# Antibody Fv variants against the phage gp6-like head-tail connector protein

The target is the phage gp6-like head-tail connector protein from Lactobacillales.

Target sequence: MTEQEKVDLLPIFKERMHIFHDSEDDNLKAIIEGSKSEIKRMTGSDDLNIIGIRELVLERSRYVYNDSVEFFEDNFQAQILGMSAVISETEVTGDESVSTPEDK

Starting Fv, numbered sequentially along each chain: VH: EVQLVQSGAEVKKPGASVKVSCKASGYIFLDYNIHWVRQAPGQGLEWIGGIIIWLNPTIYRRKFQGRVTMTADTSTSTVYMELSSLRSEDTAVYYCARSMLGRFKYWGQGTLVTVSS VL: DVQVTQSPSSLSASVGDRVTITCRSSQSLTDSDGIKKLSWYLHKPGKAPQLLIYEASNRASGVPDRFSGSGSGTDFTLTISSLQPEDFATYYCMQSLDRVITFGQGTKVEIK

Structure prediction before any mutation:
């Protein structure tokens, strides 16, 4: 399934930002790709199938679009650190499938 | 599966207000905006307005400006439309619809609002 | 606000007929990138509207290929190549050029 294998954020970003036209599409694609690159640097992943990574890419892209990217890392520090920890743990174990203690 | 489930039918007197809910499921709530459309008996579809859920501003058709308020609660994935100062011509079926760049593919089941004395 | 007007207001047809509905806007619905901001919906009493066509000519997913859209500028057409029993409904065009959305008045397709 091509949609599951490739996540295209451009239509979603445009809908979320309420951008109706296509005249900025090349610029928006560049912003999103730059955000993927920066989120990978900060967390270790650019996998858009991971909800936390996807949301960070969208939020950084909003900050870039609004000429405010210098505030992004401080405002999202907890989310970045949380995702970095999750990604690092997954890479070491290969999967988060091992059960944690259950509260019953 | 994408679903929009609306609150039940309402009967109101002229001058009252009505608040209709639209609960979304099956997708990431912030990714898509919600619009409201109504149909009065014997009339066509009429767009009321929309809410930009991620950014929270609203856009209302001019004739409803001042009488309609749309809000969203992201913790429950629910949008609300409140229409005040009701008149008999506000009797209609009210629909919420999920937007993708001006496309309304997914709709709620509709909510009948009846305004009568 | 951009207005859209449908023609005819109603029509009678038989199963198997070719049906054509037109929609005319008060200004061009083509944006600066050439995208035609016109869509078509089907609506039956007691049911939610159903998206048929978006951007003038693109069929929405799950919509049968007997439905097609065409047009540009201010003049748009919905065509049903061979009318089926489930196609008796009211059809609406909708413009989404700017932030304000406008529906046509509707075209009721009735069984002859």
């Amino acid at each position: 399934m091509t949609e599951q294998e490739k996540v295209d954020l451009l239509p979603i970003f445009k809908e979320r930002m309420h951008i109706f036209h296509d005249s900025e599409d090349d610029n928006l694609k560049a912003i999103i790709e730059g955000s993927k690159s920066e989120i990978k640097r900060m967390t270790g992943s650019d996998d858009l199938n991971i909800i936390g990574i996807r949301e960070l890419v969208l939020e950084r892209s909003r900050y870039v679009y609004n000429d405010s990217v210098e505030f992004f890392e401080d405002n999202f520090q907890a989310q970045i650190l949380g995702m970095s920890a999750v990604i690092s743990e997954t890479e070491v174990t290969g999967d988060e499938s091992v059960s944690t203690p259950e509260d019953k | 599966e994408v679903q929009l489930v609306q609150s039940g039918a309402e009967v109101k007197k002229p001058g009252a207000s009505v608040k209709v809910s639209c609960k979304a499921s099956g997708y990431i709530f912030l990714d898509y905006n919600i619009h409201w459309v109504r149909q009065a008996p014997g009339q066509g579809l009429e767009w009321i307005g929309g809410i930009i859920i991620w950014l929270n501003p609203t856009i209302y058709r001019r004739k409803f400006q001042g009488r309609v308020t749309m809000t969203a609660d992201t913790s429950t994935s629910t949008v609300y439309m409140e229409l005040s100062s009701l008149r008999s011509e506000d009797t209609a079926v009210y629909y919420c619809a999920r937007s993708m760049l001006g496309r309304f593919k997914y709709w709620g089941q509709g909510t009948l609002v009846t305004v009568s004395s | 606000d951009v207005q859209v007007t449908q023609s005819p207001s109603s029509l009678s047809a038989s199963v198997g007929d070719r049906v054509t509905i037109t929609c005319r806007s008060s200004q061009s619905l083509t944006d600066s990138d050439g995208i035609k901001k016109l869509s078509w919906y089907l609506h039956k009493p007691g049911k939610a509207p159903q998206l048929l066509i978006y951007e003038a000519s693109n069929r929405a997913s799950g919509v049968p290929d007997r439905f097609s859209g065409s047009g540009s500028g201010t003049d748009f057409t919905l065509t049903i190549s061979s009318l089926q029993p489930e196609d008796f409904a009211t059809y609406y065009c909708m413009q989404s050029l700017d932030r304000v959305i406008t529906f046509g008045q509707g075209t009721k397709v009735e069984i002859k």

All structures and outcomes here are computed rather than measured, so every effect on binding is a prediction.

## Heavy CDR-H1 and CDR-H2 around target Arg16 to His18

In round 1, heavy p.Ile52Thr is predicted to be very harmful, so the starting Fv remains the working design. Heavy Ile52, in CDR-H2, rests against target His18. Threonine keeps the branched shape but is shorter and carries a hydroxyl, which probably leaves too little nonpolar surface against the histidine.

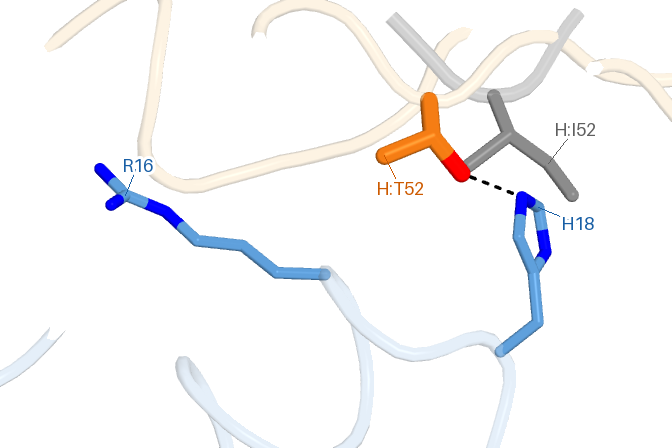
Heavy p.Ile52Thr beside target Arg16 and His18, with the old side chain gray, the new one orange and target residues blue. Here and below, any dashes link polar atoms that lie close in one sampled model; the text goes by what most predictions agree on, which may be fewer bonds.

Round 2 tries heavy p.Leu30Trp, and the prediction is again strongly harmful. Heavy Leu30, in CDR-H1, lies against target Arg16. Tryptophan can stack with arginine, but its rigid rings may need more room than this spot offers. The variant has no reliable placement on the target, so crowding is only an inference.

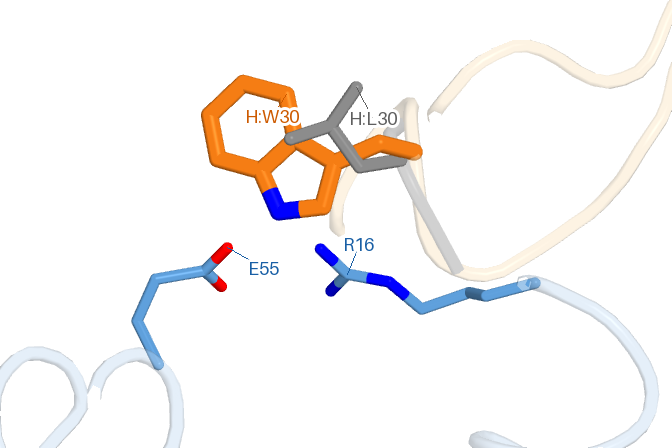
Heavy p.Leu30Trp near target Arg16 and Glu55, overlaid on the working design's pose.

The pair in round 3, heavy p.Trp54Asp/p.Leu55Asp, is predicted to be severely harmful. In CDR-H2, heavy Trp54 nestles among target Phe13, Arg16, Met17, Leu58, Glu59 and Arg62 and hydrogen-bonds to that glutamate, while heavy Leu55 touches target Met17. The aspartates remove much of this nonpolar surface and would bring negative charge toward target Glu59. Either replacement could account for the loss.

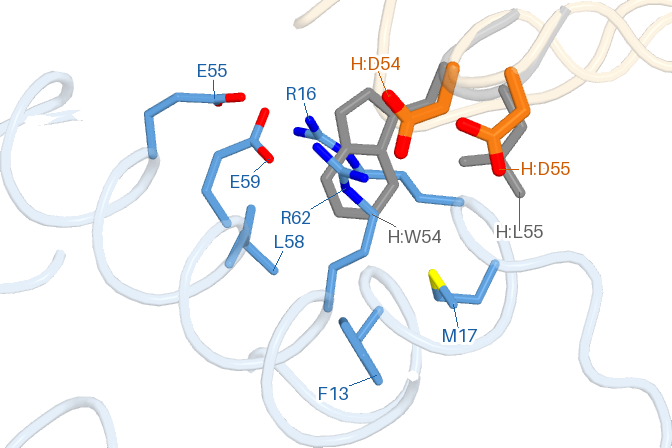
Heavy p.Trp54Asp/p.Leu55Asp overlaid on the working design's pose, with target Phe13, Met17, Glu59 and Arg62.

Round 4, heavy p.Trp54Asp/p.Leu55Phe, is also predicted to be very harmful. Heavy position 55 now stays hydrophobic and could in principle still meet target Met17, yet no dependable complex emerges. Suspicion falls on the aspartate at heavy 54, shared with round 3, although neither round tests it alone.

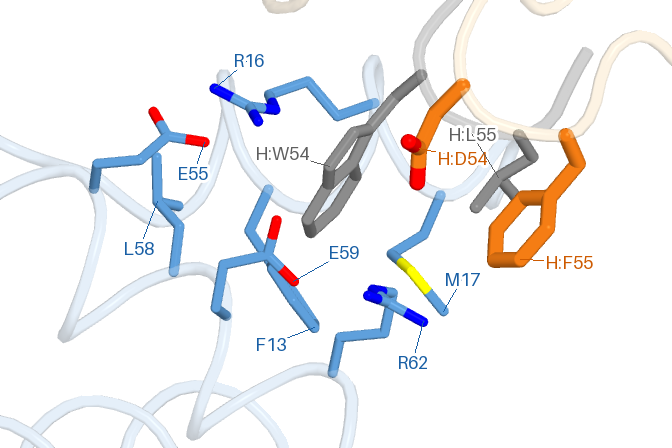
Heavy p.Trp54Asp/p.Leu55Phe in the working design's pose, among target Arg16, Met17, Leu58 and Glu59.

With heavy p.Trp54Tyr alone, round 5 yields a strongly harmful prediction. Tyrosine is aromatic and can donate a hydrogen bond, but its ring is smaller and its donor sits elsewhere. The site seems to need the particular shape of tryptophan, which reaches target Phe13, Met17 and Leu58 while bonding to target Glu59.

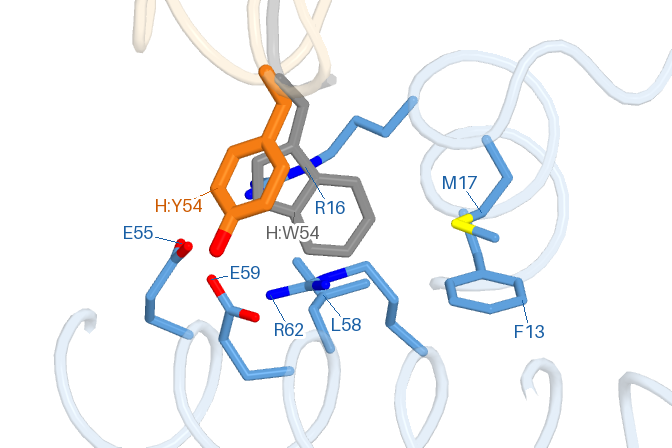
Heavy p.Trp54Tyr superposed on the working design's pose, with target Phe13, Met17, Leu58 and Glu59.

## The loops along target Pro11 to His18

Round 6 combines heavy p.Asp31Met/p.Leu101Asn and is predicted to be very harmful. Heavy Asp31, in CDR-H1, forms salt bridges with target Arg16 and Arg54 and touches target Ile12. Heavy Leu101, in CDR-H3, lies across target Pro11, Lys14 and Glu15, its backbone bonding to the glutamate. Methionine cannot form salt bridges, and asparagine offers less nonpolar surface than leucine, so both changes may contribute.

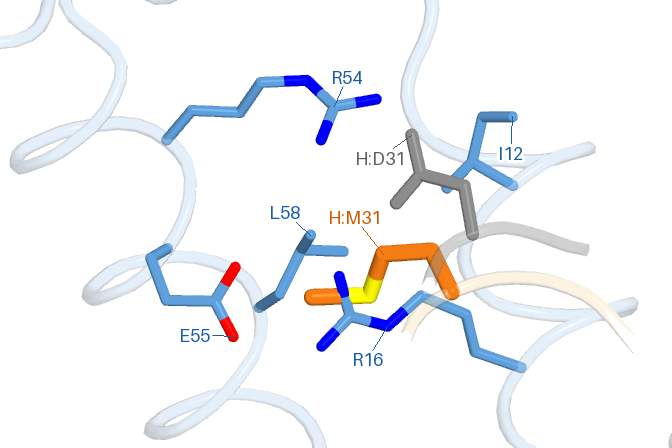
Heavy p.Asp31Met near target Ile12, Arg16 and Arg54, overlaid on the working design's pose.

Heavy p.Asn33Tyr, in round 7, is predicted to be severely harmful. Heavy Asn33 of CDR-H1 holds target Glu15 through hydrogen bonds involving the backbone and side chain of both residues. Such a network depends on the short reach of the amide. A much longer tyrosine probably cannot reproduce it and may push the backbones apart.

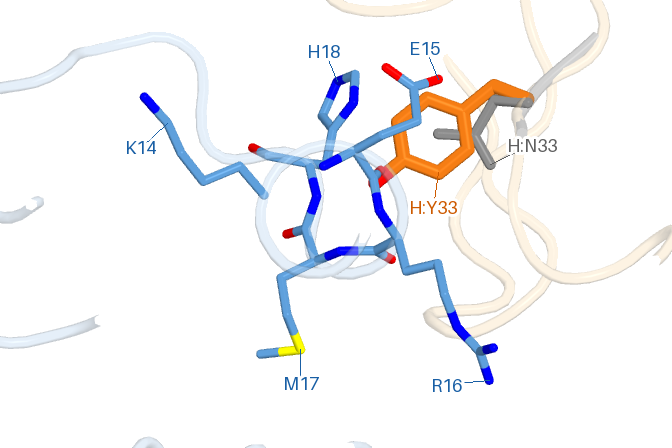
Heavy p.Asn33Tyr in the working design's pose, beside target Lys14 through His18.

For round 8, heavy p.Asp31Leu/light p.Arg99Asn, the predicted effect is strongly harmful. Leucine is close to aspartate in shape but has no charge to pair with target Arg16 and Arg54. Light Arg99, in CDR-L3, leans on target His18, which the shorter asparagine might not reach. The cost cannot be divided between the replacements.

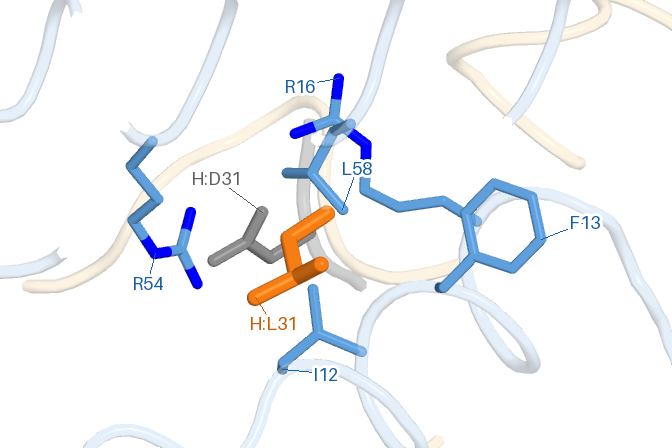
Heavy p.Asp31Leu superposed on the working design's pose, with target Ile12, Arg16 and Arg54.

Round 9 brings heavy p.Asp31Ser/p.Leu101Tyr, likewise predicted to be very harmful. Serine keeps heavy position 31 polar but gives up the salt bridges to the target arginines. Tyrosine puts a broad ring where heavy Leu101 fits against target Pro11, Lys14 and Glu15. Lost charge and added bulk are both plausible causes.

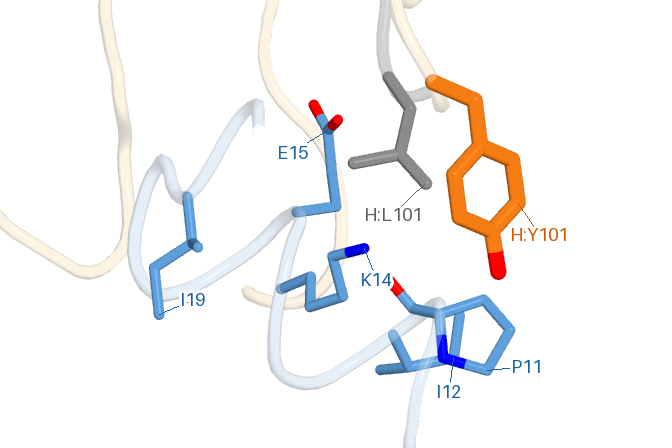
Heavy p.Leu101Tyr near target Pro11, Lys14 and Glu15, overlaid on the working design's pose.

In round 10, heavy p.Ile52Asn is predicted to be strongly harmful. Asparagine could in principle hydrogen-bond with target His18, which the isoleucine touches, but the model finds no convincing arrangement. Together with the threonine of round 1, this suggests that the histidine is better served here by a nonpolar neighbor.

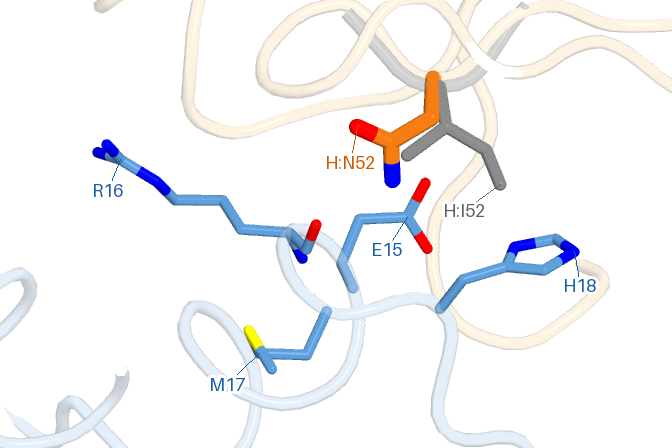
Heavy p.Ile52Asn in the working design's pose, beside target Glu15 through His18.

Heavy p.Ser99Thr follows in round 11 and is predicted to be very harmful. Heavy Ser99, in CDR-H3, only grazes target Glu15, so its contacts do not explain so large an effect. The added methyl group may crowd the base of the loop or alter its shape. The working design is still the starting Fv.

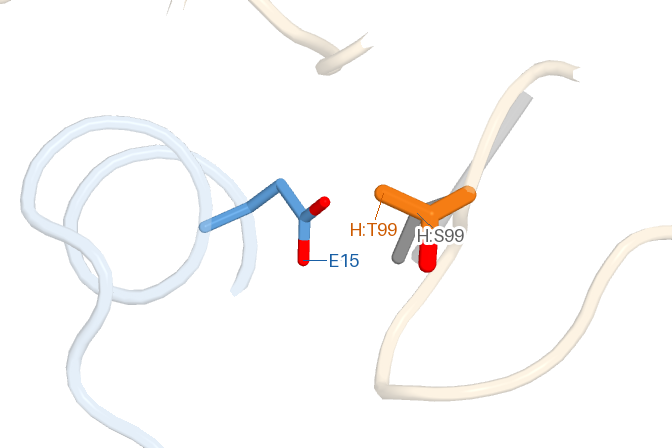
Heavy p.Ser99Thr next to target Glu15.

## Light CDR-L1 and target Phe20 to Asp22

Round 12 tries light p.Ile35Lys, which is predicted to be helpful and enters the working design. Light Ile35, in CDR-L1, makes only glancing contact with target Asp22. The lysine lies along that aspartate and forms a salt bridge with it. A long, flexible, positive side chain appears to suit this acidic loop residue better than a branched hydrocarbon does.

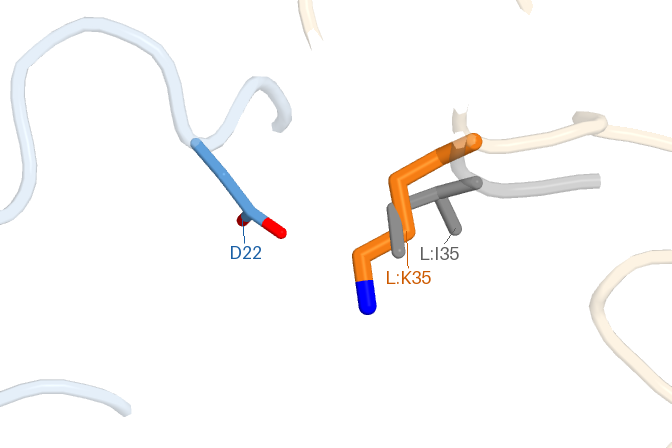
Light p.Ile35Lys next to target Asp22.

In round 13, light p.Lys37Tyr is predicted to be very helpful and is carried forward too. Light Lys37 hydrogen-bonds to the backbone of target Phe20, whereas the tyrosine settles against the phenylalanine, giving it an aromatic partner.

Other contacts shift as well. Light Lys35 now bonds to the backbone of target Phe20, though it also comes near the like charge of target Lys14, and heavy Ser99 gains a hydrogen bond to target Glu15. The benefit probably comes from adding nonpolar contact while a neighbor takes over the backbone bond.

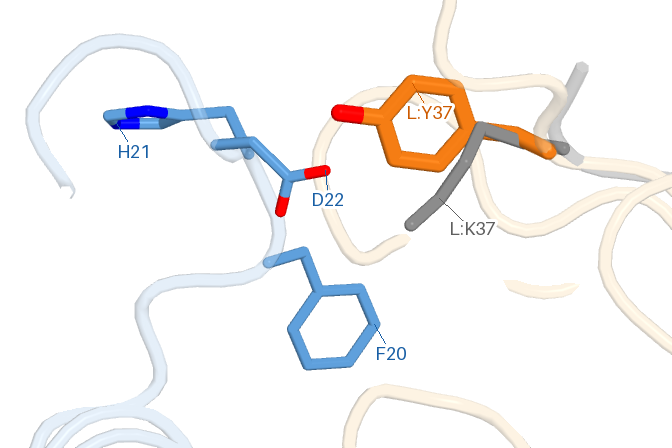
Light p.Lys37Tyr with target Phe20, His21 and Asp22.

## Heavy CDR-H1 and CDR-H3 at target Glu15 and the arginines

Heavy p.Asp31Glu, in round 14, is predicted to be severely harmful relative to the updated working design. Glutamate keeps the negative charge and adds just one methylene group. Charge alone therefore seems insufficient: the shorter aspartate probably places its carboxylate at a suitable distance from target Arg16 and Arg54 while fitting beside target Ile12.

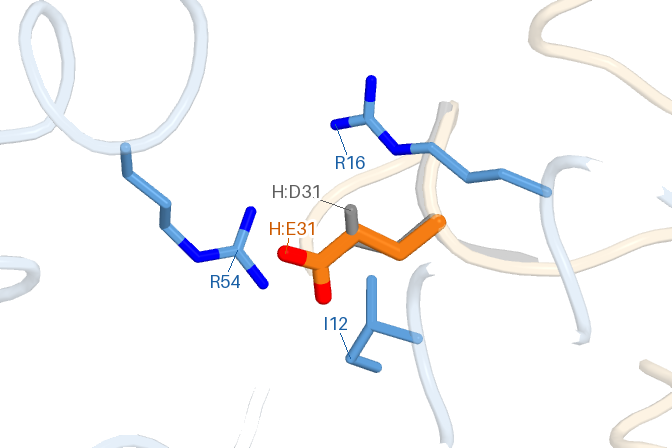
Heavy p.Asp31Glu near target Ile12, Arg16 and Arg54, overlaid on the working design's pose.

Round 15, heavy p.Ser99Tyr, gives a strongly harmful prediction. In the working design, heavy Ser99 hydrogen-bonds to target Glu15. Tyrosine also has a hydroxyl, but at the far end of a large ring. Since threonine fares badly here too, the position probably has room only for a very small side chain.

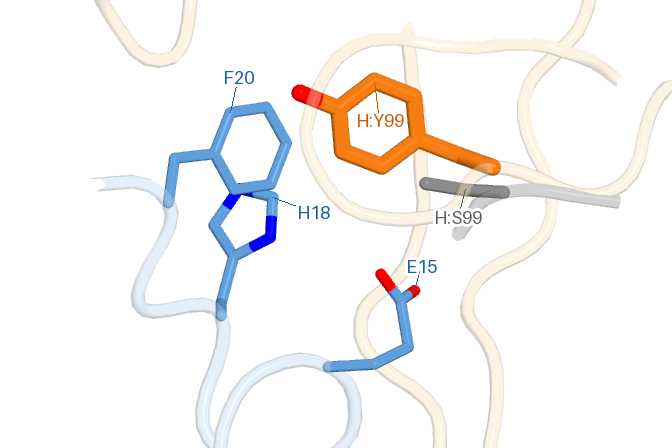
Heavy p.Ser99Tyr in the working design's pose, with target Glu15, His18 and Phe20.

The combination in round 16, heavy p.Asp31His/p.Gly102Asp, is predicted to be very harmful and leaves the working design unchanged. Histidine removes the negative charge facing target Arg16 and Arg54. Heavy Gly102, in CDR-H3, just brushes target Glu15 and Phe20, and an aspartate there could repel the glutamate or strain the loop. Neither effect is isolated, and the variant's own contacts are uncertain.

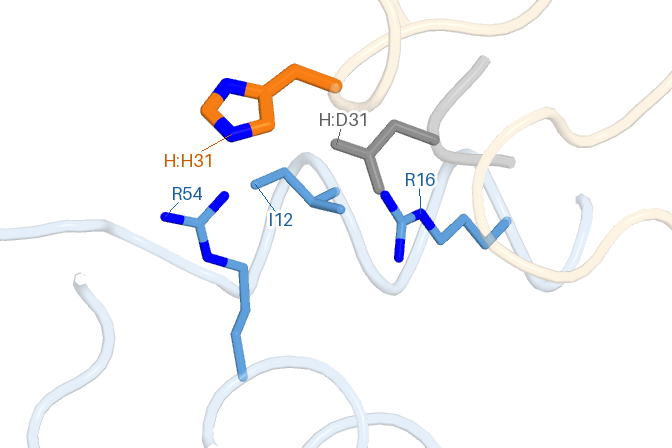
Heavy p.Asp31His with target Ile12, Arg16 and Arg54.

## Heavy CDR-H2 and the light CDR-L1 contact with target Asp22 and Ser23

Round 17 pairs heavy p.Pro57Glu/light p.Asp33Leu, a combination that is predicted to be helpful, and both replacements are kept. Heavy position 57 has no persistent target contact as either proline or glutamate. Light Asp33 hydrogen-bonds to the backbone of target Asp22 and Ser23, and the leucine instead rests against those residues. Meanwhile, light Arg99 loses a hydrogen bond to the backbone of target His18 and its contact with target Phe20.

Removing a negative charge beside an acidic loop may outweigh these losses. An indirect effect of heavy Glu57 is also possible, so the credit belongs to the pair.

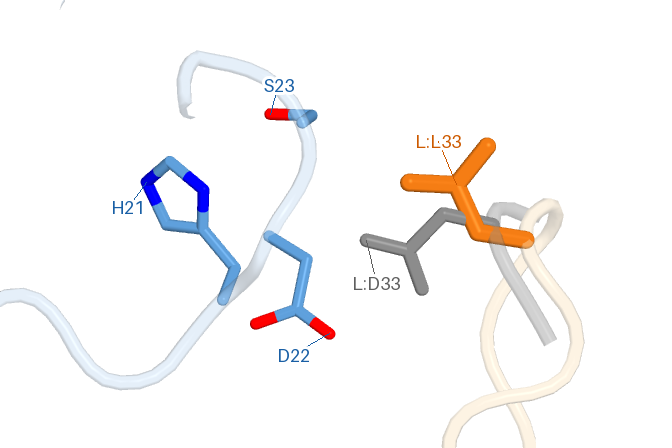
Light p.Asp33Leu with target His21, Asp22 and Ser23.

## The whole interface

The best design of the series carries heavy p.Pro57Glu and light p.Asp33Leu/p.Ile35Lys/p.Lys37Tyr. It ranks far above the starting Fv in the predictions, and its interface is modeled with confidence.

Final Fv: VH: EVQLVQSGAEVKKPGASVKVSCKASGYIFLDYNIHWVRQAPGQGLEWIGGIIIWLNETIYRRKFQGRVTMTADTSTSTVYMELSSLRSEDTAVYYCARSMLGRFKYWGQGTLVTVSS VL: DVQVTQSPSSLSASVGDRVTITCRSSQSLTDSLGKKYLSWYLHKPGKAPQLLIYEASNRASGVPDRFSGSGSGTDFTLTISSLQPEDFATYYCMQSLDRVITFGQGTKVEIK

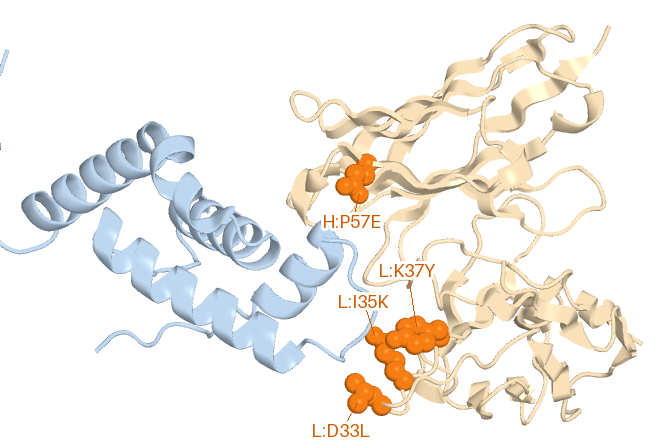
The whole final complex, with the target pale blue, the binder pale orange and side chains that differ from the start as orange spheres.

On the heavy chain, the predictions favor a close fit to the target's helices. They call for tryptophan at heavy 54 against target Phe13, Met17, Leu58 and Glu59, and aspartate at heavy 31 facing target Arg16 and Arg54. Target Glu15 is best met by small hydrogen-bonding residues, heavy Asn33 and Ser99, along with the backbone of heavy Leu101. Target His18 is best matched by the nonpolar heavy Ile52. Heavy Leu55, Leu101 and Gly102 and light Arg99 are retained, but they are replaced only in pairs, so their individual importance is unsettled.

On the light chain, the predictions favor CDR-L1 side chains that complement the target's loop: an aromatic residue at light 37 for target Phe20 and a positive one at light 35 for target Asp22. Leucine at light 33, against target Asp22 and Ser23, is favored at least in the company of heavy Glu57.

They disfavor added bulk at heavy 30, 33 and 99, polar residues at heavy 52, and a smaller ring or an acid at heavy 54. Even conservative replacements deserve caution at this part of the interface, since glutamate at heavy 31, tyrosine at heavy 54 and threonine at heavy 99 are each predicted to be very harmful on their own.